User: The target is ferrochelatase from Bacillales: MRGIVLLNPNYKIGDLHTNESFAIQKIVTDKYMEEKNISPVILNPYQIHLYYTIPHELLFNLQNRKTDQIDCLVLHSPETIERFIYIYPEKWLELCGYFKEIISVATQTPVRKYEAN

The starting antibody Fv, numbered sequentially along each chain, is: VH: EVQLVQSGAEVKKPGASVKVSCKASGYTLRVSVMHWVRQAPGQGLEWIGGIAVGFGLKKYRQKFQGRVTMTADTSTSTVYMELSSLRSEDTAVYYCARSGSEKIGGRTAYMIDVWGQGTLVTVSS VL: DVQVTQSPSSLSASVGDRVTITCRSSQSLIGELGNNLLSWYLHKPGKAPQLLIYEASNRESGVPDRFSGSGSGTDFTLTISSLQPEDFATYYCMQINRLPFTFGQGTKVEIK

Computed backbone of the complex, before any changes:
Amino acid sequence: MRGIVLLNPNYKIGDLHTNESFAIQKIVTDKYMEEKNISPVILNPYQIHLYYTIPHELLFNLQNRKTDQIDCLVLHSPETIERFIYIYPEKWLELCGYFKEIISVATQTPVRKYEAN
Amino acid sequence: EVQLVQSGAEVKKPGASVKVSCKASGYTLRVSVMHWVRQAPGQGLEWIGGIAVGFGLKKYRQKFQGRVTMTADTSTSTVYMELSSLRSEDTAVYYCARSGSEKIGGRTAYMIDVWGQGTLVTVSS
Amino acid sequence: DVQVTQSPSSLSASVGDRVTITCRSSQSLIGELGNNLLSWYLHKPGKAPQLLIYEASNRESGVPDRFSGSGSGTDFTLTISSLQPEDFATYYCMQINRLPFTFGQGTKVEIK
């Protein structure tokens, strides 16, 4: 199973500072990847981190590669992506098309799967 | 041609609920966000919330949390907003409006472009 | 929440006048793509709001070129170069850079 982790460094969990919130997002998603035996996909060979933080950059990298559909996109929670969805809904739809499913770890259930048509 | 057609005017008593419909045509509802906005008499426009239909994601302004529910039926291309525990202050015209985009200068711009005709909800004793 | 403040709240003008309405945001409205996520709407009683300007300066299709928008970041202006009889209405700016989305309080343009 192959996946991509997308984190939001600007998202605040409750009243936490953004740095603390980002650390929690990373810990929770890393634990999920390990427990489910999900191999991270690296789209850029010069990537320093095994995750993405910028949805526009992730989409750009996916568009510029000839790759098979990836098994999952892993998020901490739906709230980490909601601003991108509400402002750029057609970009979000396109991004979802690269994945078989979208997983939100904090809900412990998959977010609604992308459906073609 | 993109159109949003809303249900007709409603008169309600305090404590009741109202469910306003918004039927979309001329585009695919699943790929957009539908917003709800209201205007009380003598007041400005107020964003209530929105639903990202294809993703089932809903966001409400905090003052409406617990009283508003937004749903969609993609088979009929219709979005609904239900407001419960109505008060006289909820008397307003309610609009649905969609997120749109337009190509300009080699890029895409984003806006809320198409609005429904509005639905008057009157809450009176 | 992002506060959006319009000025003036109302104005009286004659046909042919140049009208300027300002909108100030408590936070920058520059989005991730360098785009200003602010729109201007015209609203008449009994009608749906009509989009005039999107992303601060782009005129919507079918909107007369007497309408123009300018500004960036926190300060924005709607200009009507020569007011026409159909332009007497209430005007709103709206930001879509942060949830919840918010409107200015409105500017009513009345005939003098």
């Amino acid at each position: 199973m192959r996946g991509i982790v997308l984190l939001n460094p600007n998202y605040k969990i409750g009243d936490l500072h953004t740095n603390e919130s980002f650390a929690i997002q990373k810990i929770v998603t890393d634990k999920y990847m390990e427990e489910k035996n999900i191999s991270p996909v690296i789209l850029n060979p010069y990537q320093i981190h095994l995750y993405y933080t910028i949805p526009h950059e992730l989409l750009f990298n996916l568009q510029n590669r000839k790759t098979d559909q990836i098994d999952c996109l892993v998020l901490h929670s739906p709230e980490t992506i909601e601003r991108f969805i509400y402002i750029y809904p057609e970009k979000w739809l396109e991004l979802c098309g690269y994945f078989k499913e979208i997983i939100s770890v904090a809900t412990q259930t998959p977010v609604r799967k992308y459906e073609a048509n | 041609e993109v159109q949003l057609v809303q249900s007709g005017a409603e008169v309600k008593k305090p404590g009741a609920s109202v469910k306003v419909s918004c039927k979309a045509s001329g585009y695919t509802l699943r790929v957009s966000v539908m917003h709800w906005v209201r205007q009380a008499p003598g007041q400005g426009l107020e964003w209530i919330g929105g639903i990202a239909v294809g993703f089932g994601l809903k966001k409400y302004r905090q003052k409406f949390q617990g009283r508003v529910t937004m749903t969609a039926d993609t088979s009929t291309s219709t979005v609904y907003m239900e407001l419960s525990s109505l008060r006289s202050e909820d008397t307003a015209v309610y609009y649905c409006a969609r997120s749109g985009s337009e190509k300009i200068g080699g890029r895409t711009a984003y806006m809320i472009d198409v609005w429904g005709q509005g639905t008057l909800v009157t809450v009176s004793s | 929440d992002v506060q959006v403040t319009q000025s003036p709240s109302s104005l009286s003008a004659s046909v042919g006048d140049r009208v300027t309405i300002t909108c100030r945001s408590s936070q920058s409205l520059i989005g991730e793509l360098g785009n200003n996520l602010l729109s201007w709407y015209l609203h008449k009683p009994g009608k749906a709001p009509q989009l005039l300007i999107y992303e601060a300066s782009n005129r919507e299709s079918g909107v007369p070129d007497r309408f123009s928008g300018s500004g960036s970041g926190t300060d924005f202006t709607l200009t009507i170069s020569s007011l026409q009889p159909e332009d007497f209405a209430t005007y709103y700016c709206m930001q879509i850079n942060r949830l919840p989305f918010t409107f200015g309080q409105g500017t009513k343009v009345e005939i003098k």

Model: Every structure and outcome here is a model's prediction, not an experimental finding.

User: Is valine in place of heavy-chain Lys59, with leucine in place of heavy-chain Tyr110, harmful or helpful? The lysine salt-bridges target Glu82 and contacts target Tyr86; the tyrosine touches target Tyr88.

Model: Harmful, by prediction. No reliable complex emerges. Losing the salt bridge may contribute, but neither mutation is isolated.

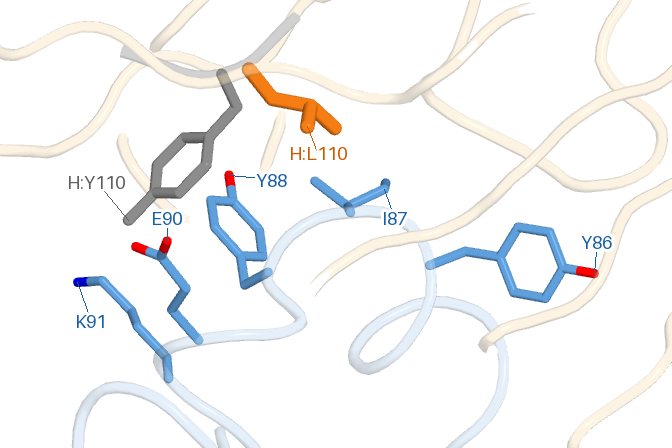
Leucine (orange) in place of heavy-chain Tyr110 (gray), with target Tyr88 and Glu90 (blue). Only one of the repeated predictions is pictured each time, with dashes for its possible hydrogen bonds; some don't hold up in repeat predictions, and the text doesn't count them.

User: Light-chain Glu32 touches target His56 and salt-bridges target Arg83. Tell me if aspartate in its place compromises binding.

Model: It doesn't; predicted binding strengthens, and this becomes the reference. Aspartate keeps both contacts, hydrogen-bonds to His56, and adds packing and a backbone hydrogen bond with target Tyr88. The shorter acid probably lets the loop sit closer.

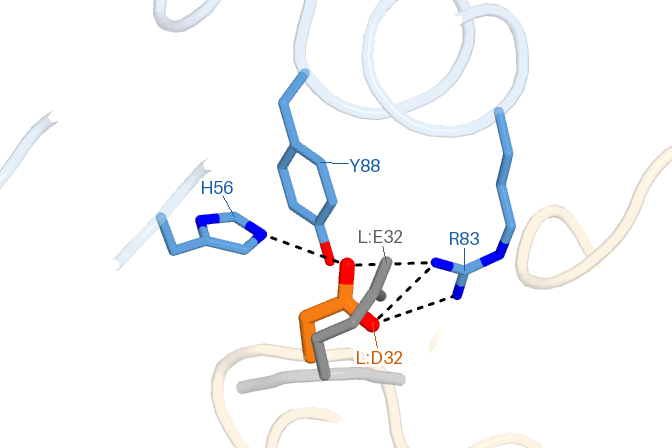
Aspartate in place of light-chain Glu32, with target His56, Arg83 and Tyr88.

User: What do serine in place of heavy-chain Val31 and leucine in place of light-chain Phe101 do to affinity? The valine meets target Leu93 and Tyr114, the phenylalanine target Tyr86.

Model: They lower predicted affinity sharply. The binder's placement is uncertain, so lost hydrophobic packing is only a guess.

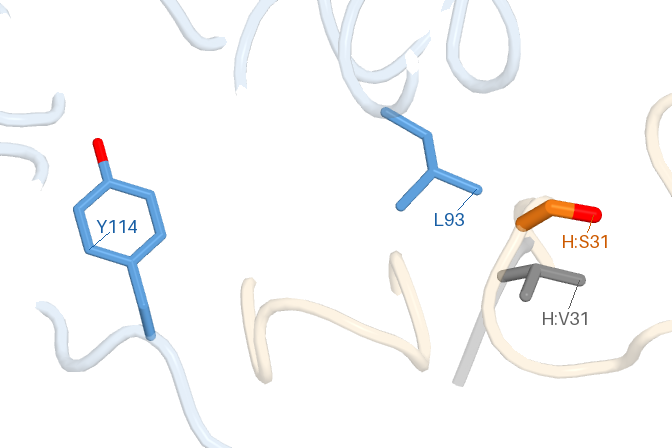
Serine in place of heavy-chain Val31, with target Leu93 and Tyr114.

User: How would leucine and asparagine in place of heavy-chain Gly50 and Lys59, plus leucine in place of light-chain Ile96, change the interaction? Both heavy-chain residues contact target Tyr86, the lysine also target Glu82; the isoleucine grazes target Ile87.

Model: They are expected to weaken it greatly. Both new heavy-chain residues touch Tyr86, but the Glu82 salt bridge disappears, as does heavy-chain Leu57's backbone hydrogen bond with Tyr86. Crowding and lost charge pairing are plausible causes.

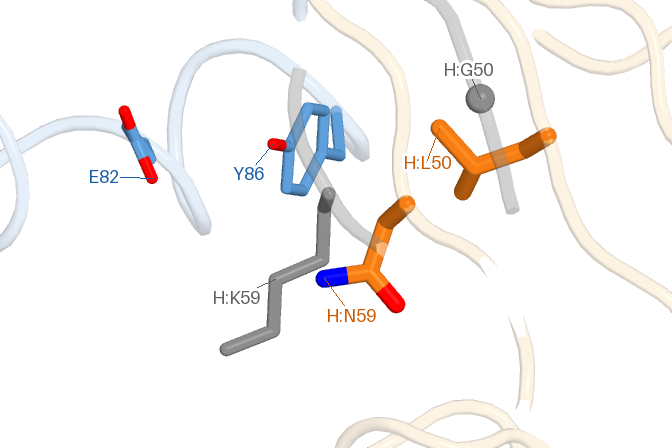
Leucine and asparagine in place of heavy-chain Gly50 and Lys59, with target Glu82 and Tyr86.

User: With threonine in place of heavy-chain Val31 and alanine in place of light-chain Gly31, would binding get stronger? The valine touches target Leu93 and Tyr114; the glycine skims target Tyr88.

Model: No, modelled binding weakens greatly. Threonine keeps only Tyr114, and light-chain Asp32 and Leu33 lose their hold on Tyr88. Alanine's added methyl may disturb that loop.

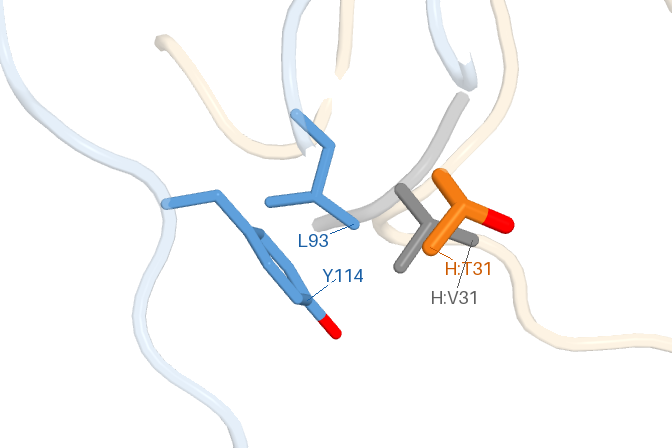
Threonine in place of heavy-chain Val31, with target Leu93 and Tyr114.

User: Is leucine in place of heavy-chain Phe55 harmful or helpful? The ring rests against target Ile85, Trp92 and Tyr114.

Model: Very harmful, by prediction. Leucine touches target Ile85 and Arg112, and heavy-chain Arg30 loses Tyr114. Both side chains are hydrophobic, so shape probably matters here.

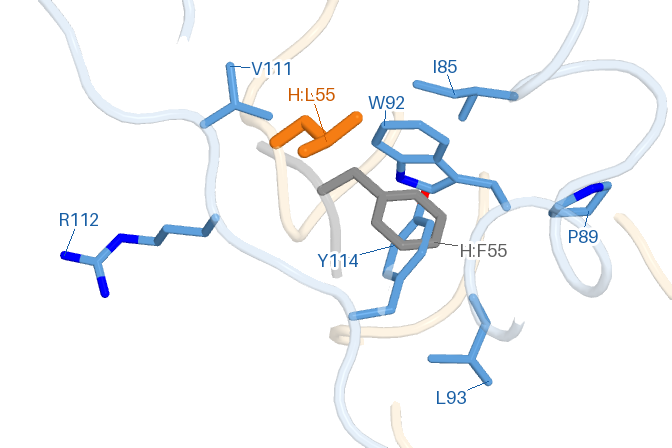
Leucine in place of heavy-chain Phe55, with target Ile85, Trp92, Arg112 and Tyr114.

User: Tell me if aspartate in place of heavy-chain Val31, with isoleucine in place of light-chain Asn58, compromises binding. The valine meets target Leu93 and Tyr114; the asparagine has no lasting contact.

Model: It doesn't; computed binding improves, making this the reference. Aspartate keeps Leu93, and the isoleucine stays off the interface. Heavy-chain Ile51 gains a backbone hydrogen bond with target Tyr86, and light-chain Phe101 reaches target Ile87. The binder may settle differently, though neither mutation alone can be credited.

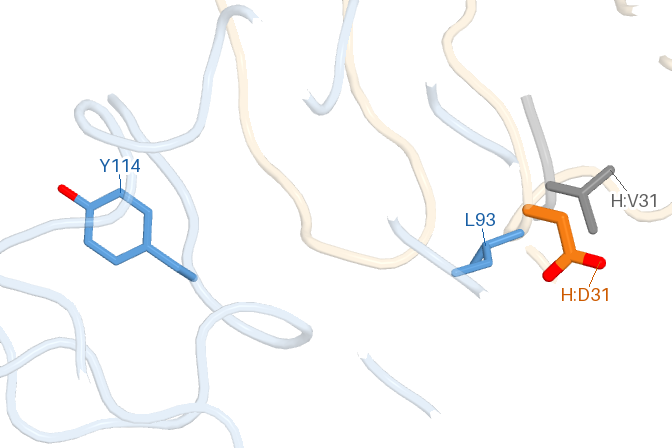
Aspartate in place of heavy-chain Val31, with target Leu93 and Tyr114.

User: What does lysine in place of heavy-chain Ser99, with phenylalanine and isoleucine in place of light-chain Leu99 and Phe101, do to affinity? On the target, Ser99 grazes Tyr86 and Pro89, Leu99 touches Glu82 and Tyr86, and Phe101 touches Tyr86 and Ile87.

Model: Predicted affinity falls steeply. Lysine hydrogen-bonds to Ile87's backbone, but the new phenylalanine keeps only Tyr86 and the isoleucine finds no stable partner. The fit around Tyr86 probably suffers.

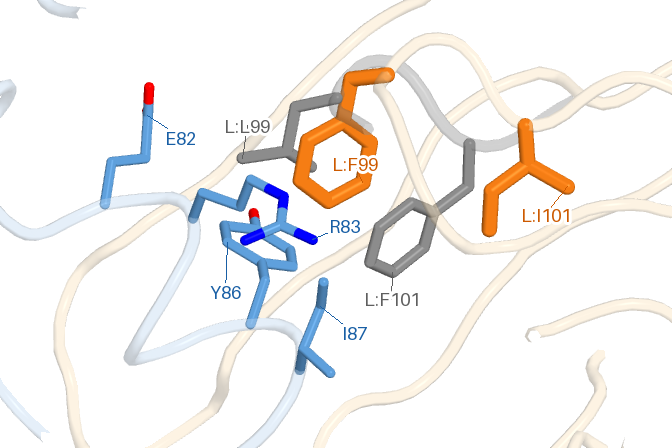
Phenylalanine and isoleucine in place of light-chain Leu99 and Phe101, with target Glu82, Tyr86 and Ile87.

User: How would asparagine in place of heavy-chain Phe55 and glutamate in place of light-chain Asp32 change the interaction? The ring now meets target Trp92, Cys96, Val111 and Arg112; the aspartate holds target His56, Arg83 and Tyr88.

Model: They are predicted to weaken it severely, leaving no dependable structure. Undoing the favorable aspartate probably contributes, as may putting a polar group on a largely hydrophobic patch.

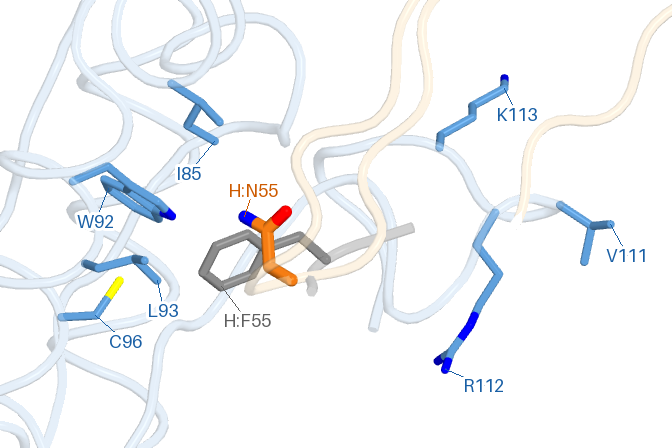
Asparagine in place of heavy-chain Phe55, with target Trp92, Cys96 and Val111.

User: With serine and asparagine in place of heavy-chain Asp31 and Phe55, and glutamine in place of light-chain Arg98, would binding get stronger? The aspartate touches target Leu93, the ring covers that patch, and the arginine lies near target Arg83.

Model: No, modelled binding is much weaker. Serine makes only glancing contacts, and asparagine keeps only target Arg112. Lost packing apparently outweighs any relief from removing a like charge.

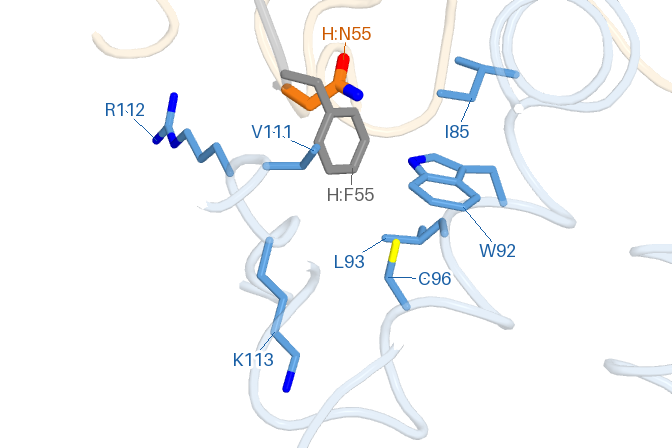
Asparagine in place of heavy-chain Phe55, with target Trp92, Val111 and Arg112.

User: Are glutamine and isoleucine in place of heavy-chain Gly54 and Phe55, with glutamine in place of light-chain Arg98, harmful or helpful? The glycine grazes target Arg112; the others start as in the previous round.

Model: Helpful, by prediction, and this becomes the reference. Heavy-chain Gln54 hydrogen-bonds to target Trp92 and touches target Leu93, the isoleucine keeps target Val111, and the like charge beside target Arg83 is gone. New contacts and reduced repulsion could both contribute.

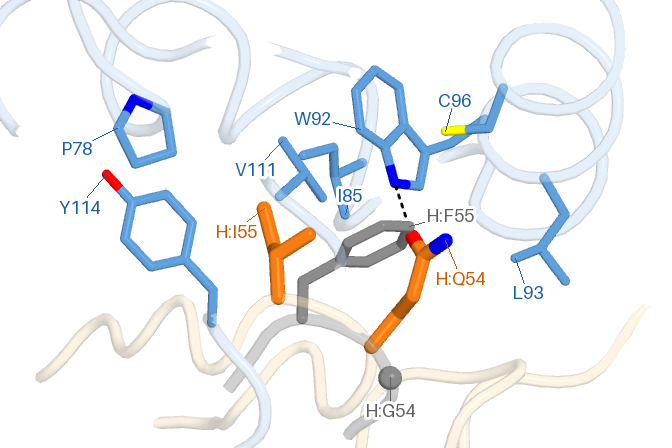
Glutamine and isoleucine in place of heavy-chain Gly54 and Phe55, with target Trp92, Leu93 and Val111.

User: Tell me if threonine and glycine in place of heavy-chain Asp31 and Gln54, with serine in place of light-chain Phe101, compromise binding. Both heavy-chain residues touch target Leu93, the glutamine also target Trp92; the ring meets target Tyr86 and Ile87.

Model: Yes, predicted binding is badly compromised. Those contacts fade, as do the backbone hydrogen bonds of heavy-chain Gly50 and Ile51 with Tyr86. New bonds from heavy-chain Gly54 to target Glu115 and heavy-chain His35 to Tyr86 apparently cannot compensate.

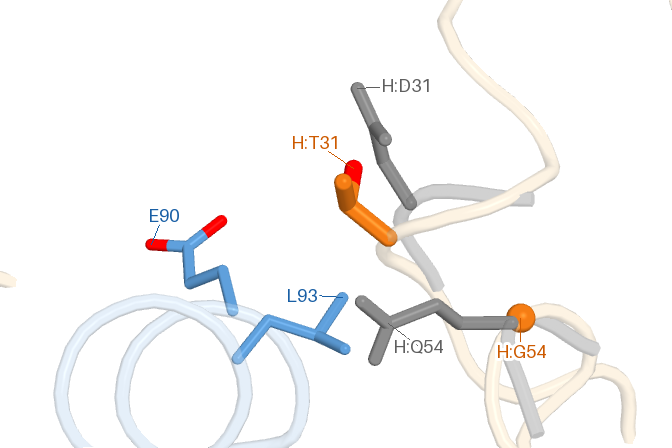
Threonine and glycine in place of heavy-chain Asp31 and Gln54, with target Glu90 and Leu93 and the old binder overlaid on the new pose.

User: What do glutamate and tryptophan in place of heavy-chain Val53 and Tyr110 do to affinity? The valine skims target Tyr114; the tyrosine touches target Tyr88 and hydrogen-bonds to target Glu90.

Model: They lower computed affinity greatly. Glutamate salt-bridges target Arg112, while tryptophan hydrogen-bonds to target Ile87's backbone instead of Glu90. Heavy-chain His35 and Ile51 lose target Tyr86, and light-chain Leu37 loses Ile87, so the larger ring may displace its neighbors.

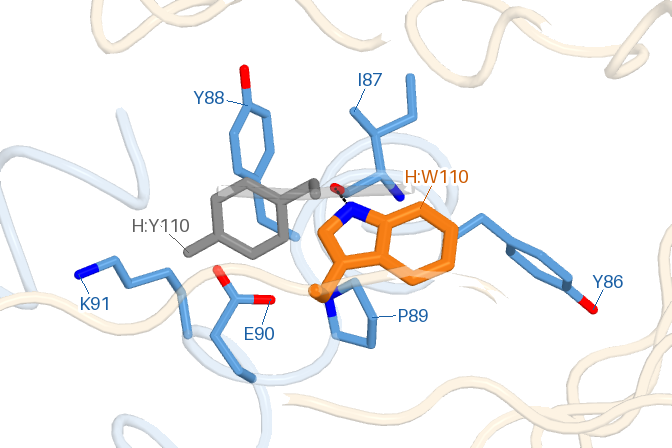
Tryptophan in place of heavy-chain Tyr110, with target Ile87, Tyr88 and Glu90.

User: How would tyrosine and glutamine in place of heavy-chain Ile55 and Tyr110 change the interaction? Ile55 touches target Val111; Tyr110 holds target Tyr88 and Glu90.

Model: Little change is predicted, so the reference stays. Glutamine preserves the Tyr88 contact and Glu90 hydrogen bond, which may suffice. The new tyrosine adds target Ile85, Trp92 and Ile102, without net gain for the pair.

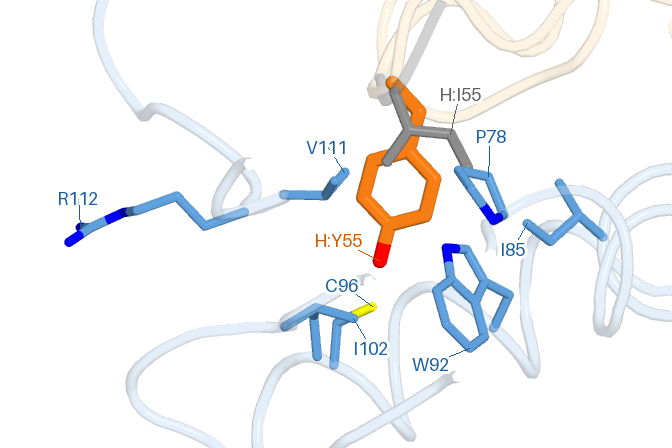
Tyrosine in place of heavy-chain Ile55, with target Ile85, Trp92, Ile102 and Val111.

User: With glycine in place of heavy-chain Gln54 and glutamate in place of light-chain Gln98, would binding get stronger? Gln54 contacts target Trp92 and Leu93; Gln98 grazes target Arg83.

Model: No, predicted binding stays about the same, and the reference stands. Glutamate salt-bridges Arg83, perhaps offsetting the contacts that glycine gives up.

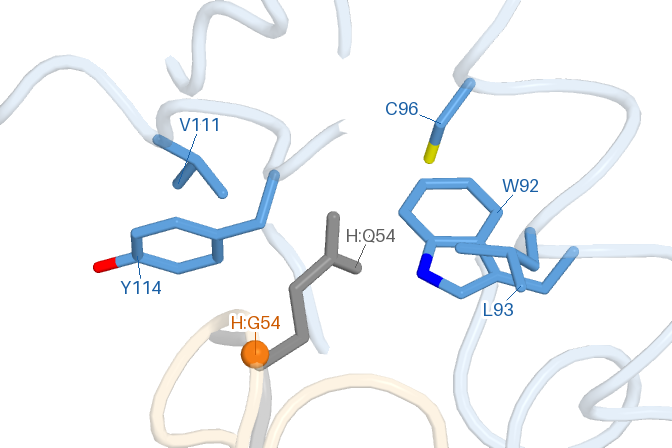
Glycine in place of heavy-chain Gln54, with target Trp92 and Leu93.

User: Is tyrosine in place of light-chain Leu99 harmful or helpful? The leucine sits against target Glu82 and Tyr86.

Model: Very harmful, by prediction. There is no trustworthy arrangement to inspect, but the ring may be too bulky for this spot.

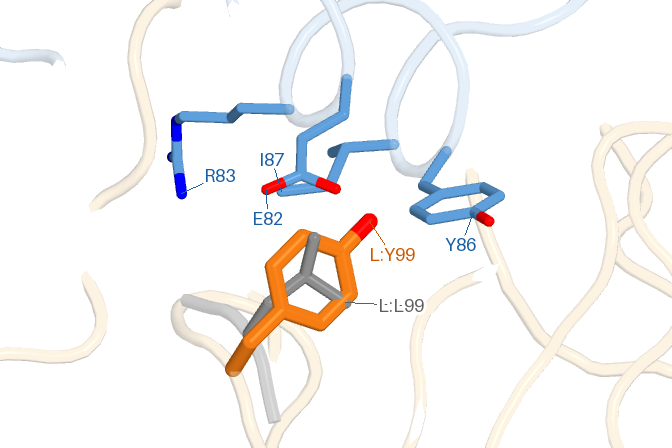
Tyrosine in place of light-chain Leu99, with target Glu82 and Tyr86.

User: Tell me if glycine, valine and glycine in place of light-chain Asp32, Ile96 and Asn97 compromise binding. On the target, the aspartate holds His56, Arg83 and Tyr88, the isoleucine grazes Ile87, and the asparagine hydrogen-bonds to Arg83.

Model: Yes, modelled binding drops steeply. Valine still grazes Ile87, but of those polar contacts only a backbone hydrogen bond from position 97 to Arg83 survives. Stripping that network is the likely cause.

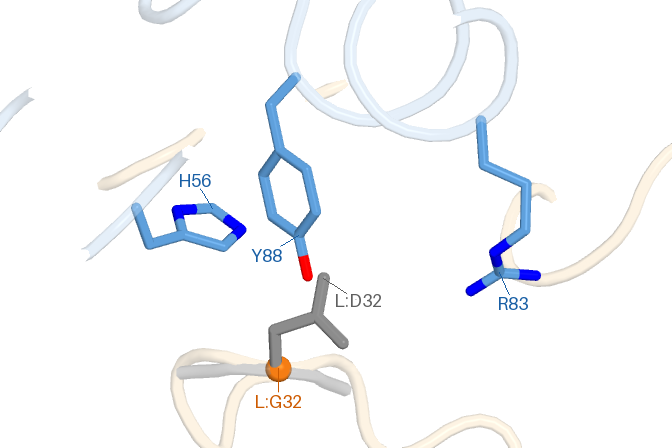
Glycine in place of light-chain Asp32, with target His56, Arg83 and Tyr88.

User: Which design ranks highest overall?

Model: The reference from round eleven, predicted to bind far better than the start: VH: EVQLVQSGAEVKKPGASVKVSCKASGYTLRDSVMHWVRQAPGQGLEWIGGIAVQIGLKKYRQKFQGRVTMTADTSTSTVYMELSSLRSEDTAVYYCARSGSEKIGGRTAYMIDVWGQGTLVTVSS VL: DVQVTQSPSSLSASVGDRVTITCRSSQSLIGDLGNNLLSWYLHKPGKAPQLLIYEASIRESGVPDRFSGSGSGTDFTLTISSLQPEDFATYYCMQINQLPFTFGQGTKVEIK

It carries heavy-chain Asp31, Gln54 and Ile55, and light-chain Asp32, Ile58 and Gln98.

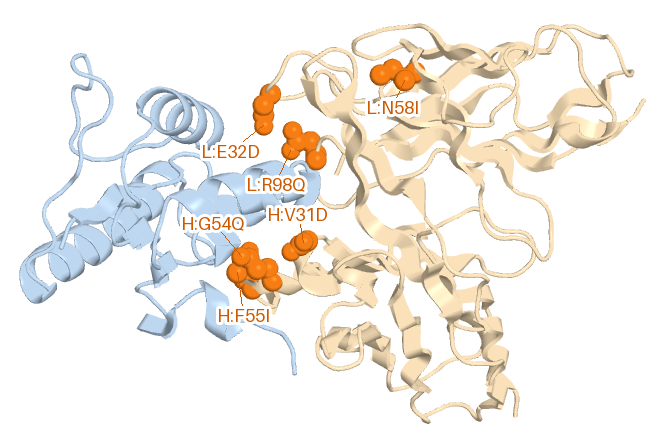
The final complex, with the target pale blue, the binder pale orange and side chains that differ from the start as orange spheres.

User: What does this target want from a binder?

Model: The predictions favor a close fit around target Tyr86: tiny heavy-chain Gly50, hydrophobic heavy-chain Leu57 and light-chain Leu99 and Phe101, and positive heavy-chain Lys59 paired with target Glu82. Around target Arg83, they favor a short acid at light-chain 32, the only gain traced to a single mutation, along with hydrogen-bonding light-chain Asn97 and probably a neutral or acidic light-chain 98.

Near target Trp92 and Val111, heavy-chain 55 accepts phenylalanine or, alongside heavy-chain Gln54, isoleucine or tyrosine; variants with leucine or asparagine fare poorly. Heavy-chain 110 appears to suit tyrosine or glutamine, which touch target Tyr88 and hydrogen-bond to target Glu90.

The predictions disfavor aromatics at light-chain 99. Less certainly, because those mutations come in groups, they disfavor extra bulk at heavy-chain 50 or 110 or light-chain 31, shrinking light-chain Phe101, and removing the charge of heavy-chain Lys59.